Reshaping a nanobody against a bacterial ferredoxin

The starting design was a nanobody (VHH) modelled against the strands and neighbouring loops of a bacterial 2Fe-2S ferredoxin-type domain-containing protein.

Target: MVKIIYKTHDGDVSEIDVPEGWSVMQAAVSNGVDGIEAECGGSCCCATCHCYVDEGFADKLAAPNDQEEGMLDNTVAERRSNSRLSCQITVTPALEGMVVTLPEVQS

Starting nanobody: QVQLVESGGALVQPGGSLRLSCAASGFTSDNYYLRWYRQAPGKEREWVAGMLTKSGSTSYEDSVKGRFTISRDDARNTVYLQMNSLKPEDTAVYYCNVLGKDDYWGQGTQVTVSS

In silico complex, binder last:
Amino acid sequence: MVKIIYKTHDGDVSEIDVPEGWSVMQAAVSNGVDGIEAECGGSCCCATCHCYVDEGFADKLAAPNDQEEGMLDNTVAERRSNSRLSCQITVTPALEGMVVTLPEVQS
Amino acid sequence: QVQLVESGGALVQPGGSLRLSCAASGFTSDNYYLRWYRQAPGKEREWVAGMLTKSGSTSYEDSVKGRFTISRDDARNTVYLQMNSLKPEDTAVYYCNVLGKDDYWGQGTQVTVSS
Repeated sequence: MVKIIYKTHDGDVSEIDVPEGWSVMQAAVSNGVDGIEAECGGSCCCATCHCYVDEGFADKLAAPNDQEEGMLDNTVAERRSNSRLSCQITVTPALEGMVVTLPEVQS
Repeated sequence: QVQLVESGGALVQPGGSLRLSCAASGFTSDNYYLRWYRQAPGKEREWVAGMLTKSGSTSYEDSVKGRFTISRDDARNTVYLQMNSLKPEDTAVYYCNVLGKDDYWGQGTQVTVSS
């Protein structure tokens, strides 16, 4: 289990113990976290799972592929340098304690 | 206004111990993620430890597990990092961080582990 910290746009923080190999989106949806939608079920064909990743962990994530890059240009909330689609972040032990910040709007 | 002031950094020999303190003021809620980061010369700042105030749950970067302990004293509004079995690789500026509605950082305190 890996601890991932979810921060909503209004500052509420919560932790989820996530099995290795799950996505950040899967864990959020399974635990009812506000601010992540999974309309496409995590297949990276919609931008409703946008999140901002803690800068201290960028080296521990795989870079976005071209499909994710294209989807990030279509998010409702502002794309930032730390924007990712949470469905494309697979949880590994290296991500223990990582904060993902959820935007105010997804659609 | 939230303010964070770290203290306790020192020069210690390998195998030694230190306790860092982070005095926090201006907080109005108990729903924060308290963190310690460190930055060695020429390196990027890296996460060391975290504590969720609501649950008291703690987590640690692998290289410090079993050696470092994050804690807090609510009566004094202070966050601690107890560092045991210190190694030269632990030499860095240590930063206290509080994540809530906004992200707050202290100024850092220097820890040097050297013979």

Numbering is sequential along each chain and follows no antibody scheme. Both the structures and the effects of the substitutions were inferred by computation, not measured.

In CDR1, the binder's N31 hydrogen-bonded to target D12, Y33 lay against target I5 and V99 while bonding to the backbone of G97, and R35 formed a salt bridge with target D54. In CDR2, L52 rested on target V13 and E15, S57 bonded to target E15, and S59 touched target E96. In CDR3, L99 covered target K7 and V99, and the backbones of G100 and K101 bonded to that same lysine. The framework also took part, with Y37 bonding to target D54 and W47 lying on target F57, E96 and G97. This design was the first reference, meaning the best so far, from which candidates were made and against which they were judged.

The first candidate carried N31→Y, T58→D, L99→Y and K101→N, and it ranked far worse. No reliable complex emerged, so its new contacts were unknown. Bulky rings may have fitted poorly where asparagine had met target D12 and leucine had covered target K7 and V99.

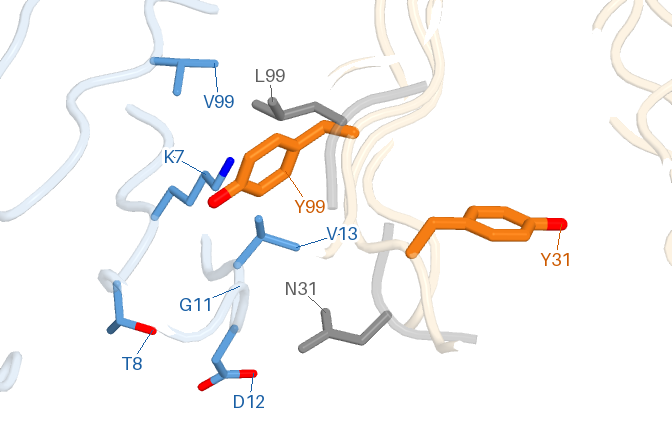
L99→Y and N31→Y are overlaid on the reference pose near target K7, D12 and V99, with old side chains gray, new ones orange and target residues blue. Throughout, dashed lines are the polar contacts of just the one model drawn; only those that persist from model to model count as bonds in the text.

Combining N31→R, S57→Y, S59→K and G100→I was predicted to impair binding severely. Positions 31 and 59 had faced target D12 and E96, so positive charges might have seemed suitable, yet the nanobody could not be placed with confidence. Opposite charges help only if the side chains also fit.

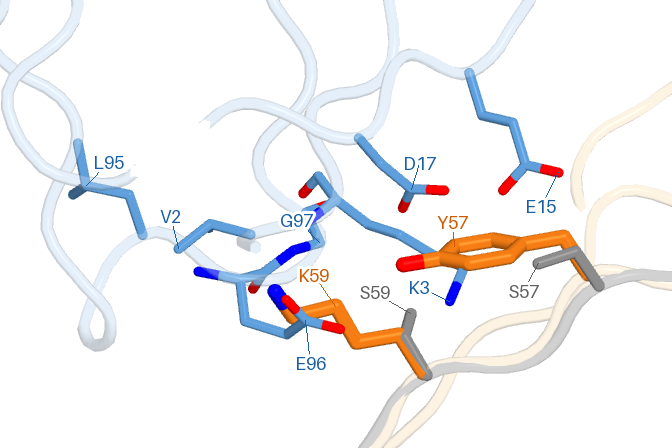
S57→Y and S59→K are overlaid on the reference pose near target K3, E15 and E96.

With N31→D, Y33→K, S55→K and D102→I, the candidate ranked worse. Its placement was uncertain, but aspartate would have faced a like charge in target D12, and lysine lacked the ring that had covered target I5 and V99.

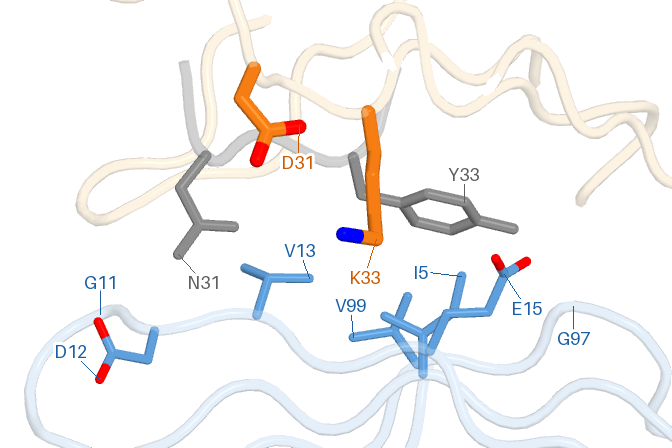
Y33→K and N31→D appear beside target I5, D12 and V99.

The set Y33→P, L52→I, S55→G and S57→Y was predicted to diminish binding greatly, and it left no dependable pose. Proline probably could not reproduce the tyrosine's packing, and the serine that had bonded to target E15 was gone too.

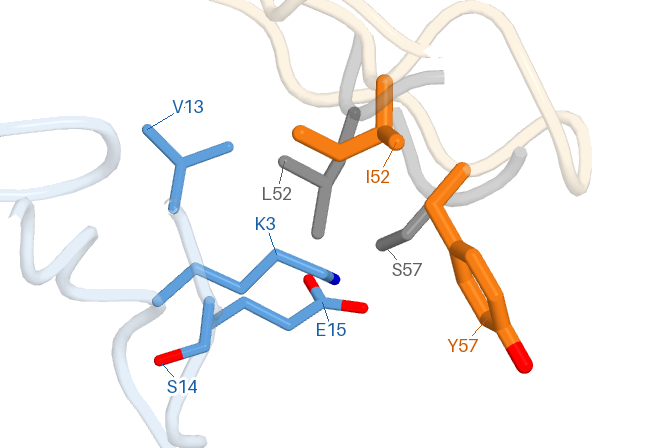
S57→Y and L52→I are overlaid on the reference pose near target V13 and E15.

The set L52→M, K54→R, S59→Y and K101→S was predicted to improve binding. Flexible M52 kept the contacts with target V13 and E15 and also reached I5. Where serine had touched only target E96, Y59 spread across target K3, I5, E96 and G97 and hydrogen-bonded to E15. Position 54 still had no steady partner, and S101 preserved the backbone bond to target K7. Elsewhere, binder Y37 settled against target D54 and G56, although binder W47 left target E96 and binder E46 approached the like-charged target D59. Fuller packing by CDR2 was the likeliest explanation, though no substitution was tested alone. All four were carried forward in the new reference.

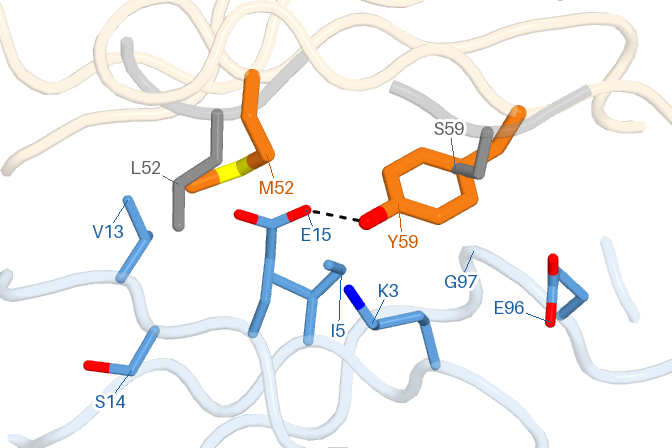
S59→Y and L52→M appear beside target K3, I5, V13, E15 and E96.

Next came N31→S, S57→N, L99→G and S101→E, which ranked far worse than this reference. The binding geometry was unresolved, but glycine removed the side chain that had lain on target K7, V13 and V99, plausibly leaving a gap.

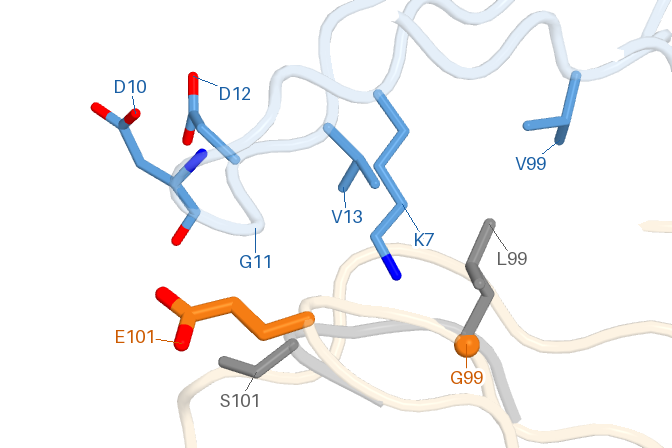
L99→G and S101→E are overlaid on the reference pose near target K7, D10 and V99.

Predicted binding was sharply diminished by M52→N, S55→H, G100→K and S101→L. In the reference, M52 had covered target I5 and V13, and S55 had bonded to target E15. No trustworthy pose showed what replaced these contacts, though a short, polar asparagine seemed ill suited to that nonpolar patch.

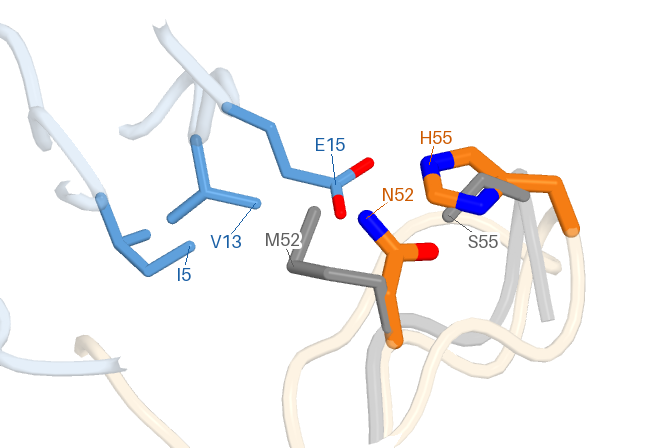
M52→N and S55→H are overlaid on the reference pose near target I5, V13 and E15.

A candidate with M52→R, S55→R, Y59→N and L99→W ranked far worse and had no convincing placement. The arginines might have paired with target E15, but R52 would also have brought charge onto target I5 and V13, while N59 gave up the broad tyrosine ring.

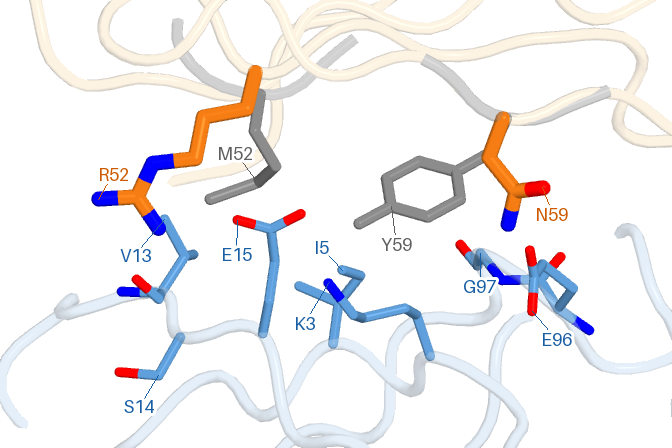
M52→R and Y59→N are overlaid on the reference pose near target I5, E15 and E96.

Together, D30→T, L34→D, T53→S and D103→E were predicted to boost binding. None of these positions held a steady contact with the target before or after. Binder W47 gained packing against target G56, while binder Y59 lost touch with target I5. The contacts did not clearly explain the gain. This candidate became the reference, with all four substitutions retained.

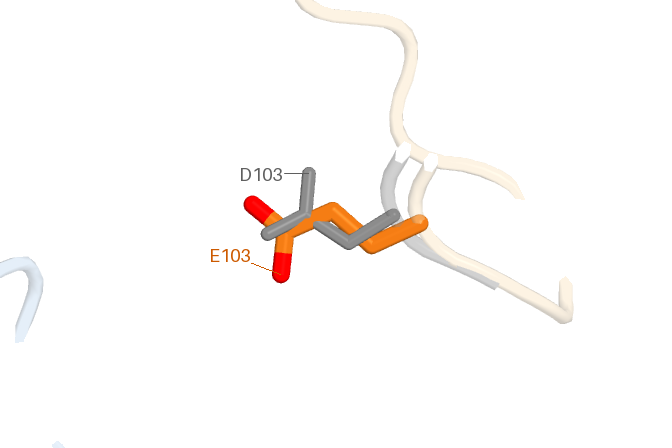
D103→E is shown with no target residue near enough to draw.

The substitutions N31→F, M52→Y, G100→E and S101→N ranked far worse than the updated reference. There, N31 had bonded to both target D12 and the backbone of V13, which a phenylalanine side chain cannot do. That loss may have contributed, but the new pose was too uncertain to tell.

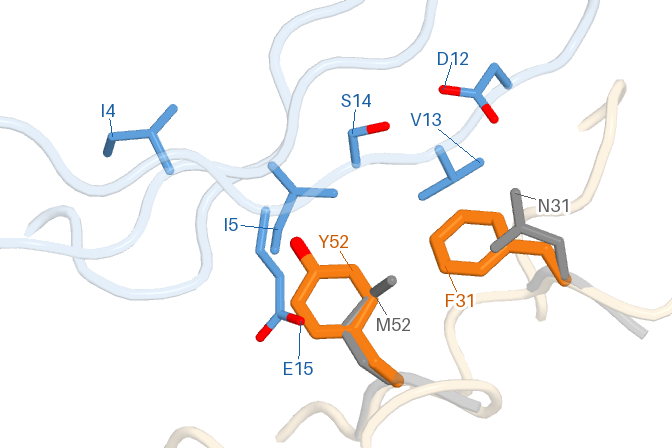
M52→Y and N31→F are overlaid on the reference pose near target D12, V13 and E15.

Introducing N31→P, Y33→F, S57→D and G100→N was predicted to impair binding heavily, and no reliable complex formed in the model. Phenylalanine lacked the hydroxyl for bonding to the backbone of target G97, and D57 may have repelled target E15, the former partner of serine.

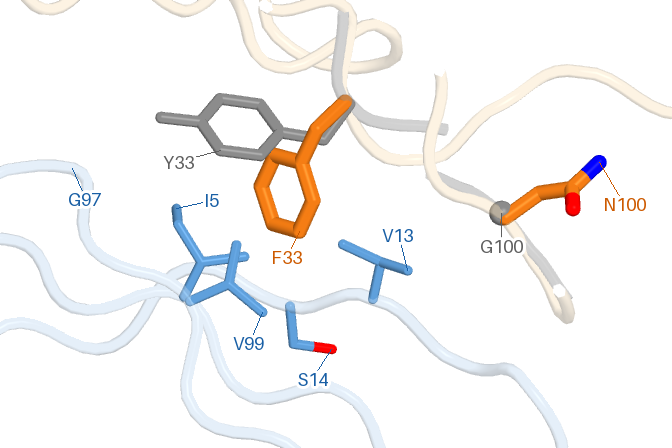
Y33→F and G100→N are overlaid on the reference pose near target I5, G97 and V99.

The candidate bearing Y33→W, Y59→Q, G100→T and S101→V ranked far worse. Its own contacts could not be established. Both tyrosines had combined ring packing with hydrogen bonding around target G97 and E15, a pairing that larger tryptophan and flexible glutamine perhaps could not match.

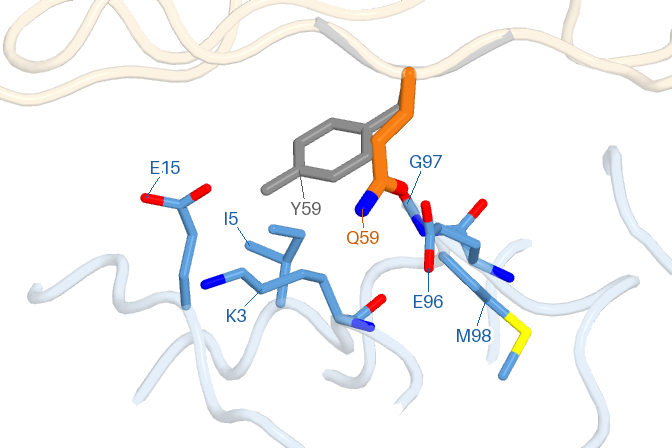
Y59→Q is overlaid on the reference pose near target K3, E15, E96 and G97.

With N31→Q, Y59→F, S101→I and D102→N, binding was predicted to diminish. The longer Q31 only grazed target D12, losing the bonds to it and to target V13. F59 lay on target K3, I5, E96 and G97 but had no hydroxyl for E15. I101 kept the backbone bond to target K7, and position 102 still just brushed that lysine. Since the packing survived, the lost hydrogen bonds were the likeliest cause.

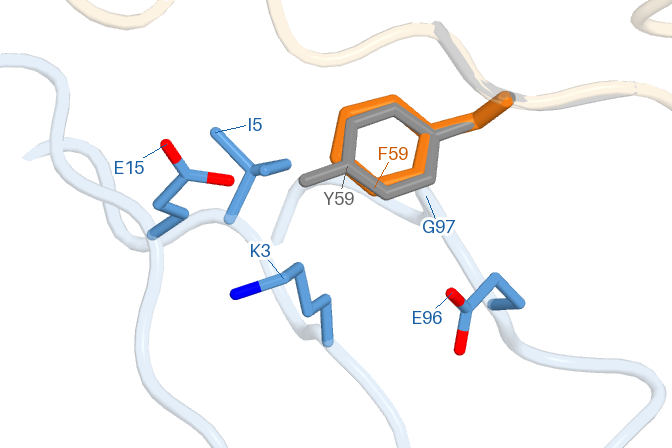
Y59→F appears beside target K3, I5, E15, E96 and G97.

Another candidate joined N31→W, G100→R, S101→G and D102→L, and it ranked far worse, without a dependable pose. Tryptophan replaced the small amide facing target D12, and arginine may have put unwelcome bulk and positive charge beside target K7.

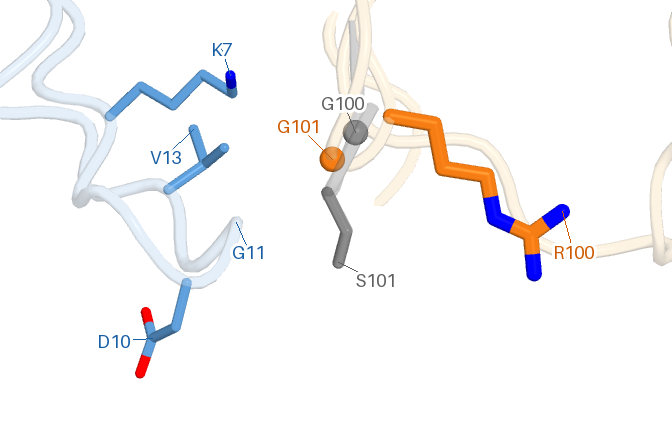
S101→G and G100→R appear beside target K7, D10 and G11.

The combination Y33→F, Y59→A, L99→G and G100→L was predicted to impair binding greatly. Its placement was unresolved, but alanine and glycine would have removed much of the packing on target K3, E96, K7 and V99.

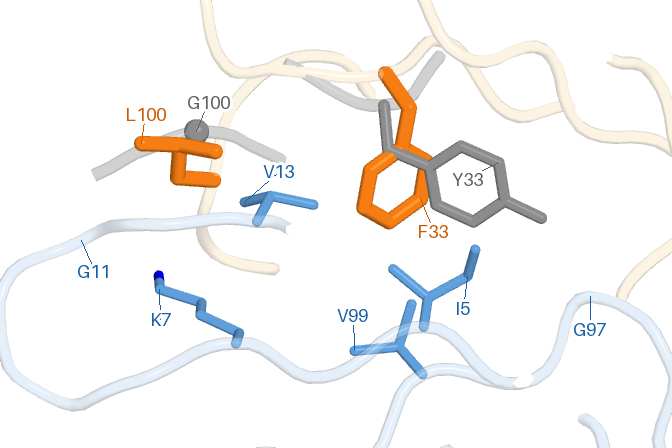
Y33→F and G100→L are overlaid on the reference pose near target I5, K7 and V99.

A candidate with Y33→R, Y59→F, G100→T and D102→K ranked far worse and could not be positioned reliably. Arginine would have placed charge where tyrosine had covered target I5 and V99, and K102 may have been repelled by target K7.

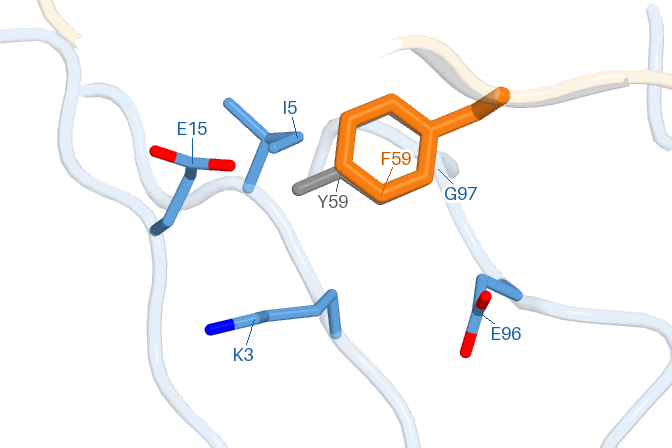
Y59→F is overlaid on the reference pose near target K3, E15 and E96.

The best design overall was the ninth candidate, which carried D30→T, L34→D, L52→M, T53→S, K54→R, S59→Y, K101→S and D103→E. It ranked far better than the start, and its interface was predicted with moderate confidence.

Final nanobody: QVQLVESGGALVQPGGSLRLSCAASGFTSTNYYDRWYRQAPGKEREWVAGMMSRSGSTYYEDSVKGRFTISRDDARNTVYLQMNSLKPEDTAVYYCNVLGSDEYWGQGTQVTVSS

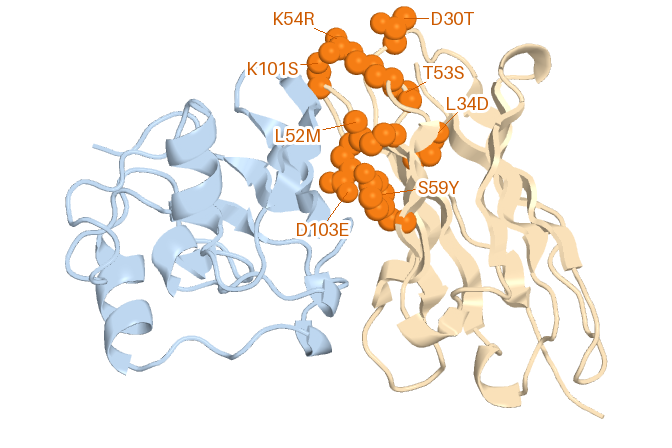
The final complex is shown with the target pale blue, the binder pale orange and side chains that differ from the start as orange spheres.

Against this target, the predictions favored a binder that covered the nonpolar strand residues I5, V13 and V99 and hydrogen-bonded around them. The binder's Y33, M52 and L99 supplied that cover. Around it sat a short amide at 31 for target D12, serines at 55 and 57 for target E15, and a tyrosine at 59 that both packed and bonded to the same glutamate. Binder R35, Y37 and W47 held target D54, G56 and F57, while binder E61 formed a salt bridge with target K60. Positions 100 and 101 held target K7 through their backbones. Lysine, serine and isoleucine all kept that bond at 101, whereas every candidate that replaced G100 ranked far worse.

The predictions disfavored sets that replaced binder N31, Y33, S57, L99 or G100, removed the hydroxyl from Y59, or brought charge onto the nonpolar patch. Because substitutions always came in groups, these preferences remained inferences. The favored sets preserved that core while extending the packing from 52 and 59 or changing residues outside direct contact.